Side-chain substitutions in a minibinder against holo-[acyl-carrier-protein] synthase

The target was holo-[acyl-carrier-protein] synthase, the enzyme that attaches a phosphopantetheine arm to acyl carrier protein. Its site spanned helices, a strand and neighboring loops, and combined nonpolar side chains with several arginines and a few acidic residues.

The target sequence was: MIYGIGLDITELKRIASMAGRQKRFAERILTRSELDQYYELSEKRKNEFLAGRFAAKEAFSKAFGTGIGRQLSFQDIEIRKDQNGKPYIICTKLSQAAVHVSITHTKEYAAAQVVIERLSS

The starting binder, a helical protein of 65 residues, was: SPFDELDDMSPDDLREARRFKRDTLEPGNPNNIEIYGRFLRKNILPGASEDDAEFIAFILYNRFQ

This is the structural model for those sequences.
Amino acid sequence: MIYGIGLDITELKRIASMAGRQKRFAERILTRSELDQYYELSEKRKNEFLAGRFAAKEAFSKAFGTGIGRQLSFQDIEIRKDQNGKPYIICTKLSQAAVHVSITHTKEYAAAQVVIERLSS
Amino acid sequence: SPFDELDDMSPDDLREARRFKRDTLEPGNPNNIEIYGRFLRKNILPGASEDDAEFIAFILYNRFQ
């Protein structure tokens, strides 16, 4: 049963601008595990990574139904990759649910789509 | 944290913030987030730090059409 669906599109330039203005900007969006990956990337790939994770977490929060806030923070949502490089989401605020995510980017935008399925029992 | 302040915004606060983006911020201005953050600190979130207000401004800017 589909619980929710979310979509987000974010400008890479706006992400880069914020990351340049606030050194803690990435920390506010990424989990510790994601930050460790982020810091190993080149500057171009850092921006793509951060924008993609932001878009995915915004899309998740829309599918979850609350948006980002007191009930669901960016730190509650972690994007990981499986052995084939496919992204998946771990969320501390969900139980008995399957989460599907797709992330893409162009030179100018990052976009993500999330579907949350509620599992029986 | 900035998430507590975001959640504490009333529906009227959110409408005012949306109106400011629509009516005052020029599309394409590279300073829009800074301007928006100052508006939020002055008018809606007087207790927020400059960085927190700009972070909230970024979130709202991305969410409002």
């Amino acid at each position: 049963m589909i619980y929710g669906i979310g979509l987000d599109i974010t400008e890479l330039k706006r992400i880069a601008s914020m990351a340049g203005r606030q050194k803690r900007f990435a920390e506010r969006i990424l989990t510790r595990s994601e930050l460790d990956q982020y810091y190993e990337l080149s500057e171009k790939r850092k921006n793509e990574f951060l924008a993609g994770r932001f878009a995915a977490k915004e899309a998740f929060s829309k599918a979850f139904g609350t948006g980002i806030g007191r009930q669901l923070s960016f730190q509650d949502i972690e994007i990981r990759k499986d052995q084939n490089g496919k992204p998946y989401i771990i969320c501390t605020k969900l139980s008995q649910a399957a989460v599907h995510v797709s992330i893409t980017h162009t030179k100018e935008y990052a976009a993500a789509q999330v579907v949350i399925e509620r599992l029986s029992s | 944290s900035p998430f507590d302040e975001l959640d504490d915004m009333s529906p009227d606060d959110l409408r005012e913030a949306r109106r400011f983006k629509r009516d005052t911020l020029e599309p394409g201005n590279p300073n829009n987030i800074e301007i928006y953050g100052r508006f939020l600190r002055k008018n809606i979130l007087p207790g927020a730090s400059e960085d927190d207000a700009e972070f909230i401004a970024f979130i709202l800017y991305n969410r409002f059409q």

All structures and outcomes described here were computed rather than measured. Each variant was made from, and compared with, the best design up to that point, called the reference.

The first variant changed phenylalanine 3 to leucine in the binder's first helix, where the ring had rested on target Ile68, Gly69 and Phe74. The substitution was predicted to favor binding and was carried forward. Leucine kept those contacts and added target Ser73, while binder Phe55 reached target Ile29. A smaller but still nonpolar side chain probably let the binder settle more closely.

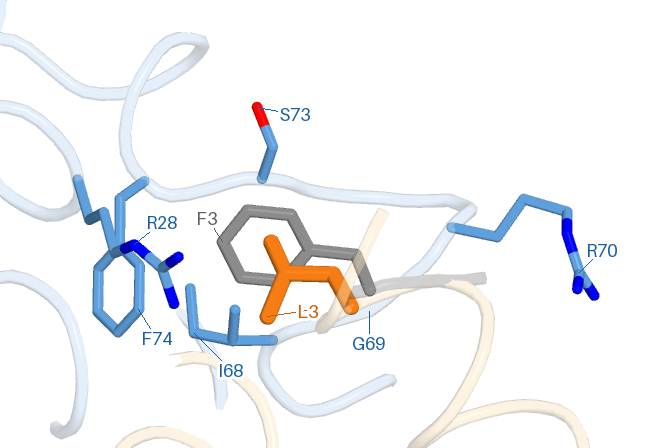
Phenylalanine 3 (gray) to leucine (orange), with target residues including Ile68, Gly69, Ser73 and Phe74 in blue. Only one of the repeated predictions is pictured each time, with dashes for its possible hydrogen bonds; a bond that most other predictions lack is treated as absent in the text.

The next variant combined aspartate 7 to serine, glutamate 16 to alanine and tyrosine 61 to methionine. Binder Asp7 had lain against target Gly69 and Arg70, forming a salt bridge with the arginine and a hydrogen bond to its backbone. Binder Glu16 had no lasting target contact, and Tyr61 leaned on target Arg14. The model indicated a stronger interface, and this variant became the reference. Ser7 kept the hydrogen bond and packing with Arg70, Ala16 remained unengaged, and Met61 still met Arg14, although binder Ile33 no longer did. The gain could not be assigned to any one substitution.

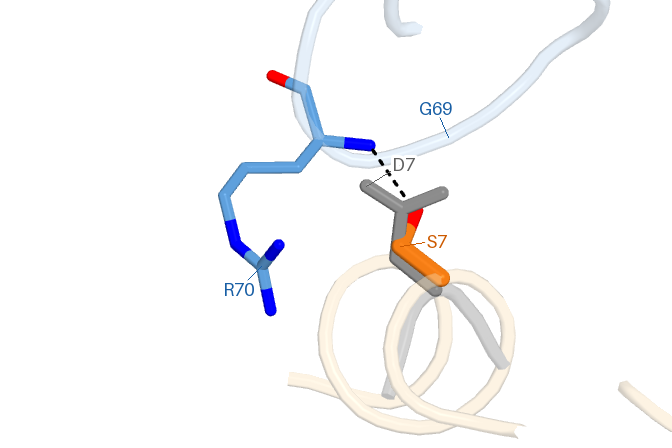
Aspartate 7 to serine, beside target Gly69 and Arg70.

Isoleucine 59 to valine shortened a residue of the binder's fourth helix that touched target Phe74. With valine in place, the target was predicted to be engaged less well than by the reference. Valine still reached Phe74, so the missing methylene group may simply have left the packing looser.

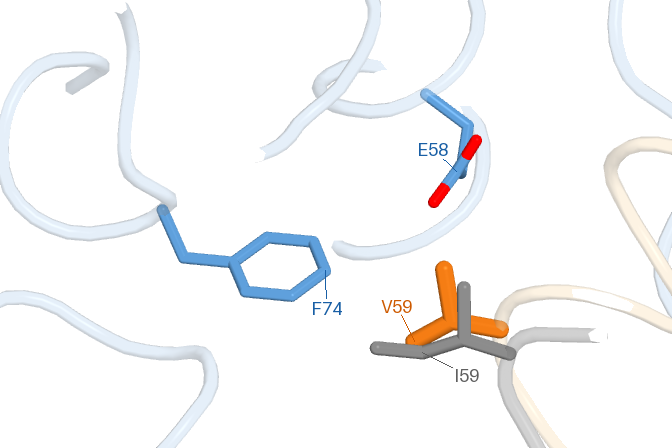
Isoleucine 59 to valine, near target Glu58 and Phe74.

Arginine 63 to alanine replaced a binder residue that formed a salt bridge with target Glu58 and a hydrogen bond to the backbone of target Ile68. The substitution was computed to disfavor binding. Alanine made no steady contact, and new packing between binder Ile59 and target Phe54 apparently did not make up for the lost polar interactions.

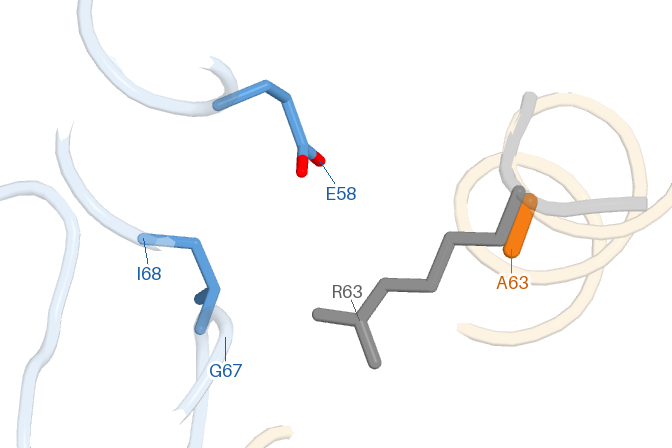
Arginine 63 to alanine, with target Glu58, Gly67 and Ile68.

Methionine 61 to tyrosine restored the binder's original residue at a position lying against target Arg14. In the model, the interface was about as strong as before, and methionine stayed. Tyrosine also lay on Arg14, and binder Ile33 regained its contact there. This suggested that the earlier gain from three substitutions owed more to position 7 or 16 than to position 61.

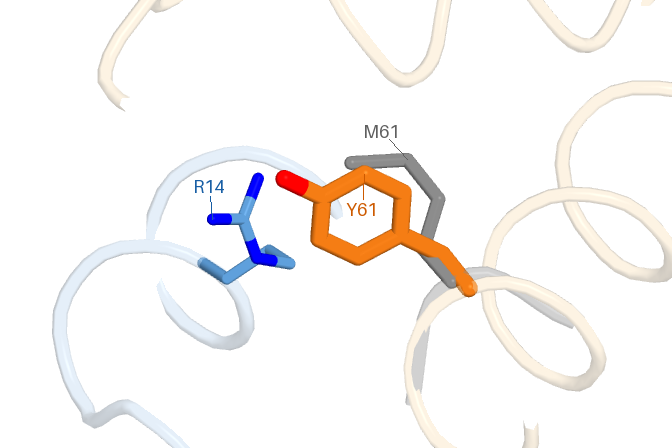
Methionine 61 to tyrosine, beside target Arg14.

Aspartate 8 to glutamate, aspartate 52 to asparagine and asparagine 62 to lysine were made together. The two binder aspartates had paired with target Arg70 and Arg28, respectively, while binder Asn62 hydrogen-bonded to target Asp8 and Thr10 and touched target Phe54. Predicted engagement was poorer than with the reference. Glu8 only grazed Arg70, binder Asp4 lost its bonds to that arginine, and Asn52 held Arg28 by a hydrogen bond alone. The new lysine paired with target Asp8 and bonded to the backbone of target Ile9, but lay near the target's own Lys62. Both lost salt bridges and charge repulsion could have contributed.

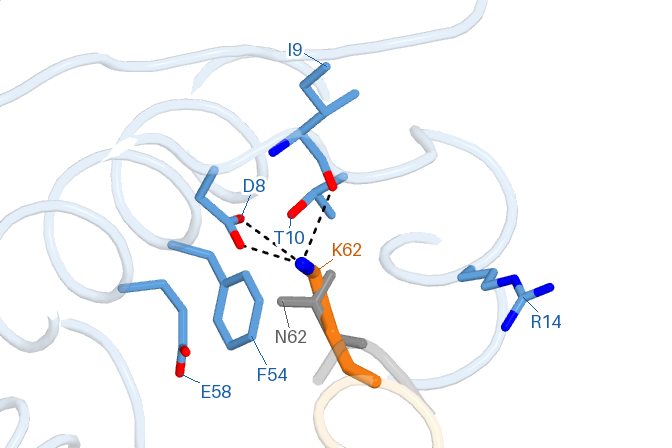
Asparagine 62 to lysine, with target Asp8, Ile9, Thr10 and Phe54.

Glutamate 34 to aspartate altered a residue of the binder's third helix that only brushed target Arg21 in the reference. Its predicted influence on binding was neutral, and it was not retained. Aspartate made the same marginal contact, so side-chain length seemed to matter little here.

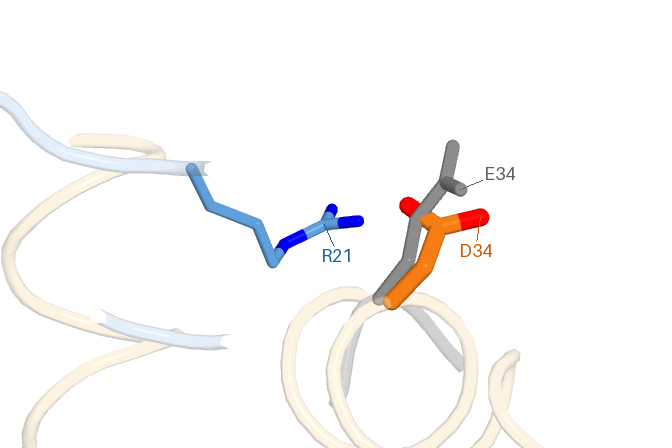
Glutamate 34 to aspartate, near target Arg21.

Phenylalanine 58 to tryptophan enlarged a binder side chain seated among target Arg14, Ile15, Met18, Phe25 and Phe54. The modelled interface was much weaker. Tryptophan hydrogen-bonded to the backbone of Arg14 and packed against the others, but binder Ile33 lost target Met18, and binder Asn62 lost its hydrogen bonds to target Asp8 and Thr10. The indole was probably too large to fit without displacing its neighbors.

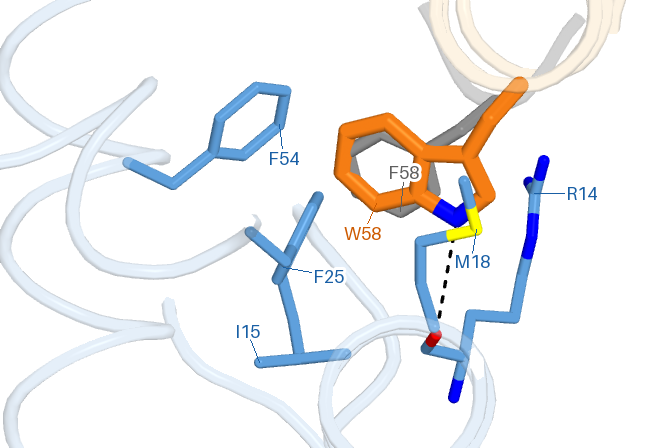
Phenylalanine 58 to tryptophan, among target Arg14, Ile15, Met18, Phe25 and Phe54.

Phenylalanine 55 to threonine, one turn away on the same binder helix, replaced a ring that contacted target Phe25, Arg28, Ile29 and Phe74. This variant was expected to engage the target far less well than the reference. Threonine hydrogen-bonded to target Gln22 and Arg28 but no longer reached Ile29 or Phe74, and binder Leu3 lost target Ile68, Gly69 and Ser73. The new polar bonds seemed a poor exchange for broad nonpolar packing.

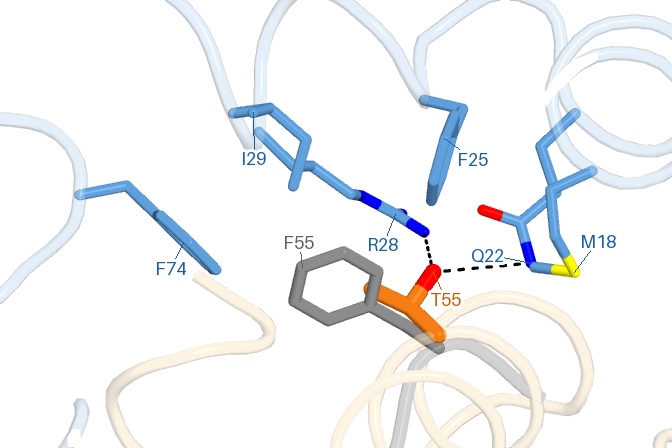
Phenylalanine 55 to threonine, with target Gln22, Phe25, Arg28, Ile29 and Phe74.

Another variant joined aspartate 52 to isoleucine, phenylalanine 55 to glutamate and phenylalanine 58 to valine. The binder's aspartate had paired with target Arg28, and its two rings had occupied adjoining patches around target Phe25. The combination was predicted to disfavor binding strongly. No reliable bound arrangement emerged, so new contacts could not be described. Losing a salt bridge and both rings while placing a charge against a largely nonpolar surface was a plausible cause.

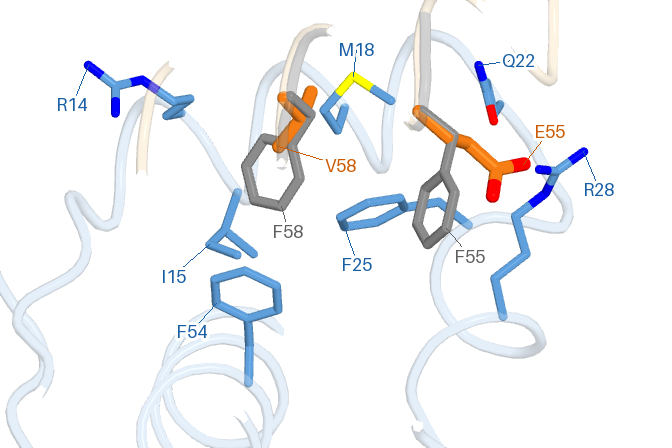
Phenylalanine 55 to glutamate and phenylalanine 58 to valine, laid onto the reference's pose near target Met18, Phe25, Arg28 and Phe54.

Aspartate 4 to serine, aspartate 8 to arginine and aspartate 51 to threonine came next. Binder Asp4 and Asp8 had both formed salt bridges with target Arg70, while binder Asp51 touched target Gln22 and bonded to it through the backbone. The model showed a greatly weakened interface. Thr51 preserved its contacts, but Ser4 scarcely reached Arg70, and Arg8 brought a like charge close to it. The altered charge around Arg70 was the likeliest explanation, though it was not tested separately.

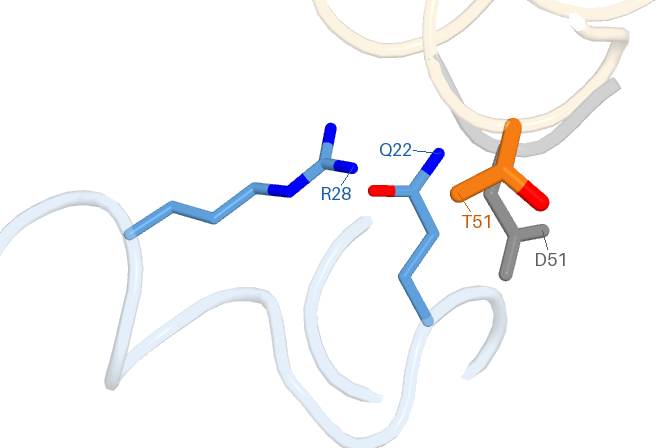
Aspartate 51 to threonine, beside target Gln22 and Arg28.

Aspartate 4 to glutamate, aspartate 52 to methionine and glutamate 54 to isoleucine changed the binder's salt-bridge partners for target Arg70, Arg28 and Arg21, respectively. With these in place, computed engagement fell far below that of the reference. Glu4 had no steady contact, Met52 hardly met Arg28, and Ile54 lay against target Met18. Binder Glu34 took up a salt bridge with Arg21, apparently too little to offset the lost pairings.

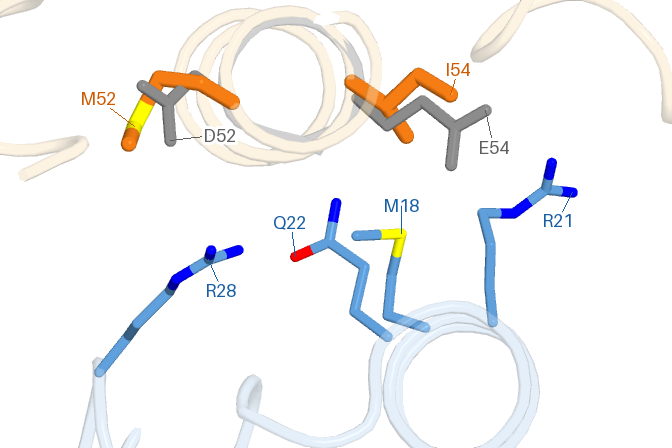
Glutamate 54 to isoleucine and aspartate 52 to methionine, with target Met18, Arg21, Gln22 and Arg28.

Methionine 61 to phenylalanine again varied the binder residue resting on target Arg14. The predicted effect on binding was neutral, and the reference stood. The ring packed on Arg14, as binder Ile33 now did, and binder Glu34 paired with target Arg21. Methionine, tyrosine and phenylalanine seemed to offer Arg14 about equally suitable surfaces.

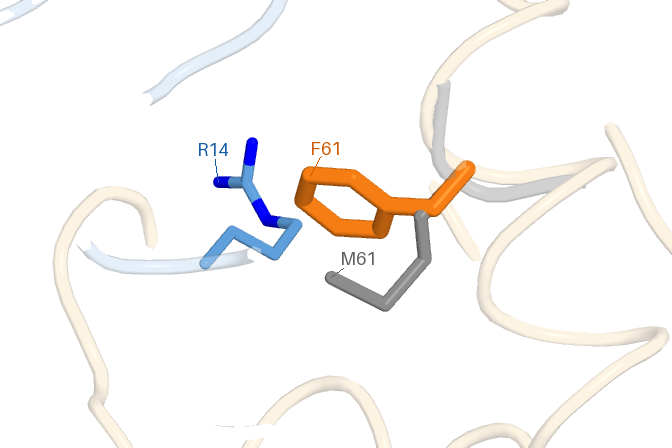
Methionine 61 to phenylalanine, beside target Arg14.

Phenylalanine 58 to leucine changed the binder residue surrounded by target Arg14, Ile15, Met18, Phe25 and Phe54. According to the model, it strengthened the interface, and the variant became the reference. Leucine kept all these neighbors. Binder Ile33, Ile59 and Asn62 gained packing on target Arg14, Ile68 and Asp8, respectively, although binder Arg63 lost its salt bridge with target Glu58. Together with the tryptophan result, this suggested a pocket of limited size that suited leucine better than an aromatic ring.

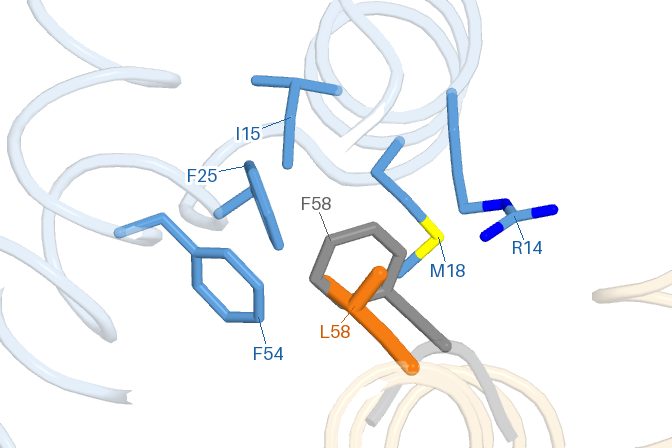
Phenylalanine 58 to leucine, among target Arg14, Ile15, Met18, Phe25 and Phe54.

Aspartate 52 to proline replaced the binder's salt-bridge partner for target Arg28. With proline there, the target was predicted to be held far less well than by the reference. Pro52 made only glancing contact with Arg28. The lost charge probably mattered, but proline, which lacks a backbone amide hydrogen, may also have disturbed the helix.

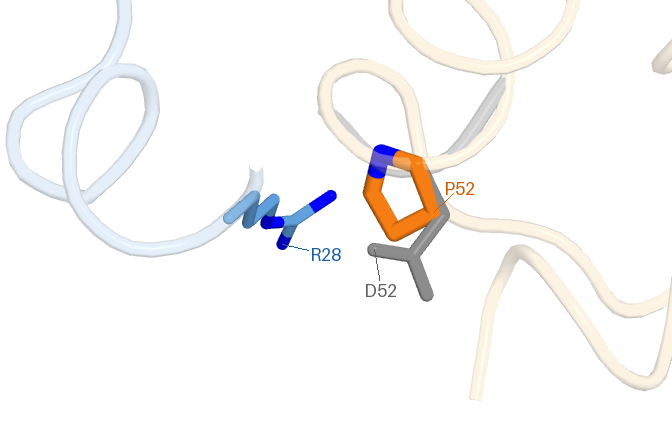
Aspartate 52 to proline, near target Arg28.

Phenylalanine 55 to tryptophan enlarged the binder ring lying on target Phe25, Arg28, Ile29 and Phe74. The substitution was computed to disfavor binding. Tryptophan kept the same partners, and binder Met61 gained packing on target Arg14, so the contacts did not explain the decline. The larger ring may have matched the surface less closely.

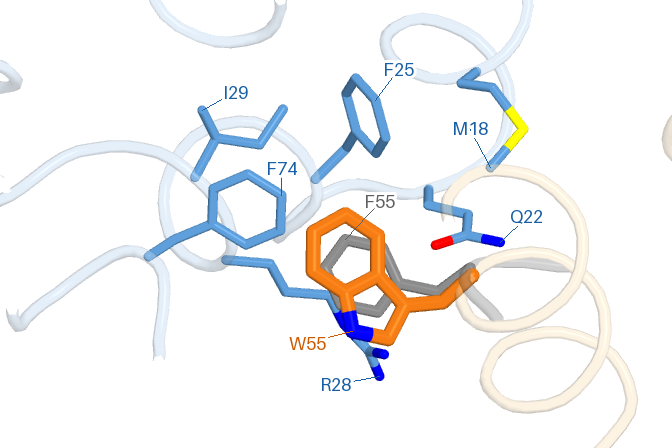
Phenylalanine 55 to tryptophan, with target Phe25, Arg28, Ile29 and Phe74.

Leucine 6 to lysine, isoleucine 33 to leucine and aspartate 52 to glutamate formed one variant. In the binder, Leu6 had skimmed target Ile68, Ile33 had rested on target Arg14 and Met18, and Asp52 had paired with target Arg28. The modelled interface weakened greatly. Leu33 kept its contacts, but Lys6 made no steady ones and Glu52 scarcely met Arg28. Binder Asp4 also lost its bonds to target Arg70 and touched target Ser73 in place of binder Leu3. Charge alone may not have sufficed at position 52, though the other substitutions could have shared responsibility.

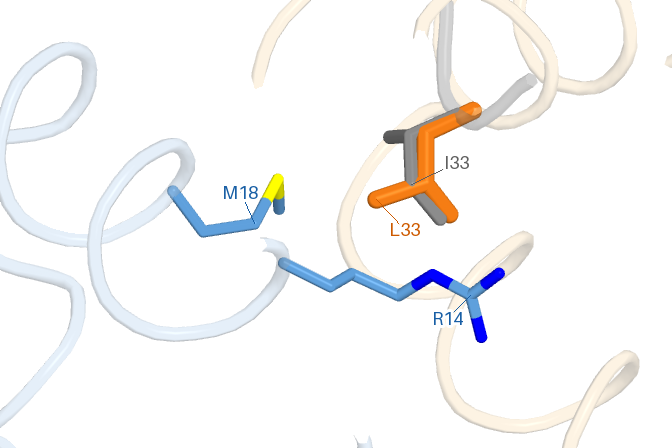
Isoleucine 33 to leucine, beside target Arg14 and Met18.

Asparagine 32 to aspartate was combined with isoleucine 59 to tryptophan and methionine 61 to tyrosine. Binder Asn32 and Met61 had lightly touched target Arg14, while binder Ile59 packed against target Ile68 and Phe74. Predicted engagement was far poorer than with the reference. Asp32 formed a salt bridge with Arg14, Tyr61 lay against it, and Trp59 additionally reached target Glu58 and Ser61. However, binder Leu3 lost target Ile68, binder Leu58 lost target Met18, and binder Asp4 lost its backbone hydrogen bond to target Arg70. Since tyrosine had been tolerated earlier, crowding by tryptophan was a reasonable but unproven cause.

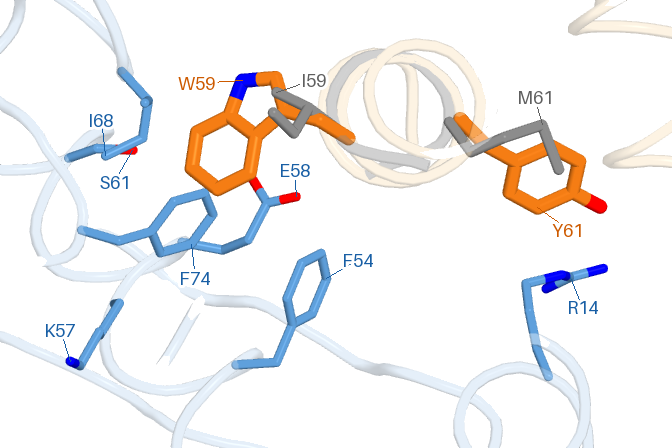
Isoleucine 59 to tryptophan and methionine 61 to tyrosine, with target Arg14, Glu58, Ser61, Ile68 and Phe74.

Leucine 3 to glutamine put an amide where the binder touched target Ile68, Gly69 and Ser73. It was predicted to disfavor binding. Glutamine kept those contacts and added a hydrogen bond to the backbone of target Phe74, which perhaps did not repay the cost of removing a polar group from water.

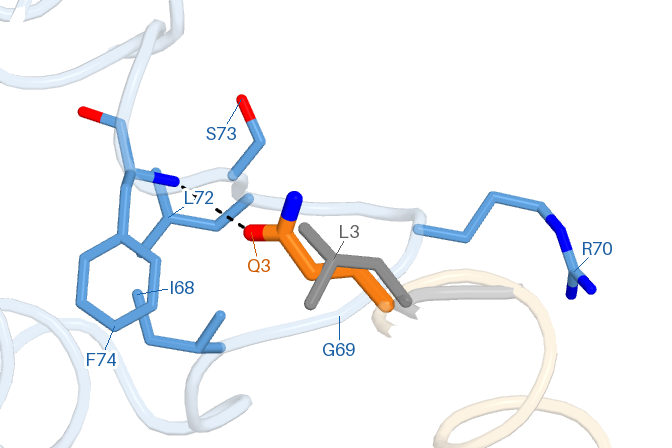
Leucine 3 to glutamine, with target Ile68, Gly69, Ser73 and Phe74.

The best design overall carried phenylalanine 3 to leucine, aspartate 7 to serine, glutamate 16 to alanine, phenylalanine 58 to leucine and tyrosine 61 to methionine. Its interface was modelled with confidence, and its predicted binding was far better than that of the starting binder.

Its sequence was: SPLDELSDMSPDDLRAARRFKRDTLEPGNPNNIEIYGRFLRKNILPGASEDDAEFIALILMNRFQ

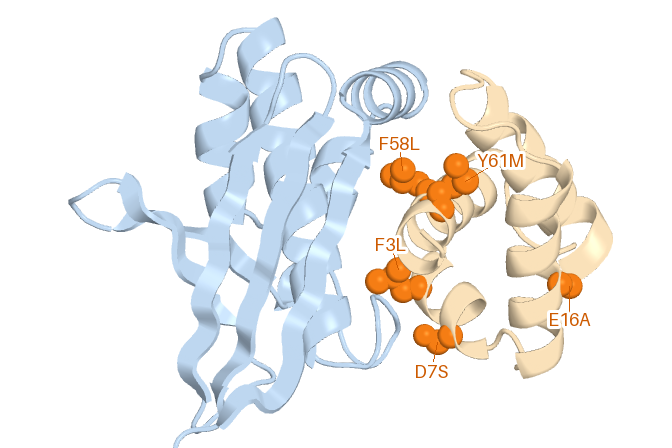
The whole final complex, with the target in pale blue, the binder in pale orange and the side chains that differ from the start as orange spheres.

Taken together, the predictions favored a closely sized nonpolar center on the binder's fourth helix. Leucine suited position 58, between target Ile15, Met18, Phe25 and Phe54. Phenylalanine suited position 55 better than threonine or tryptophan, and isoleucine suited position 59 better than valine. On the first helix, leucine at position 3 was preferred against the target loop around Ile68. Binder positions 34 and 61 tolerated the alternatives tried.

Around this center, the predictions favored acidic residues facing the target's arginines: binder Asp4 and Asp8 toward Arg70, Asp52 toward Arg28, and Glu54 toward Arg21, although most of that evidence came from combined substitutions. They also favored keeping binder Arg63 at the backbone of target Ile68 and, less certainly, binder Asn62 at the target strand. They argued against tryptophan or polar residues in the nonpolar center, proline at position 52, and positive charge beside target Arg70 or Lys62.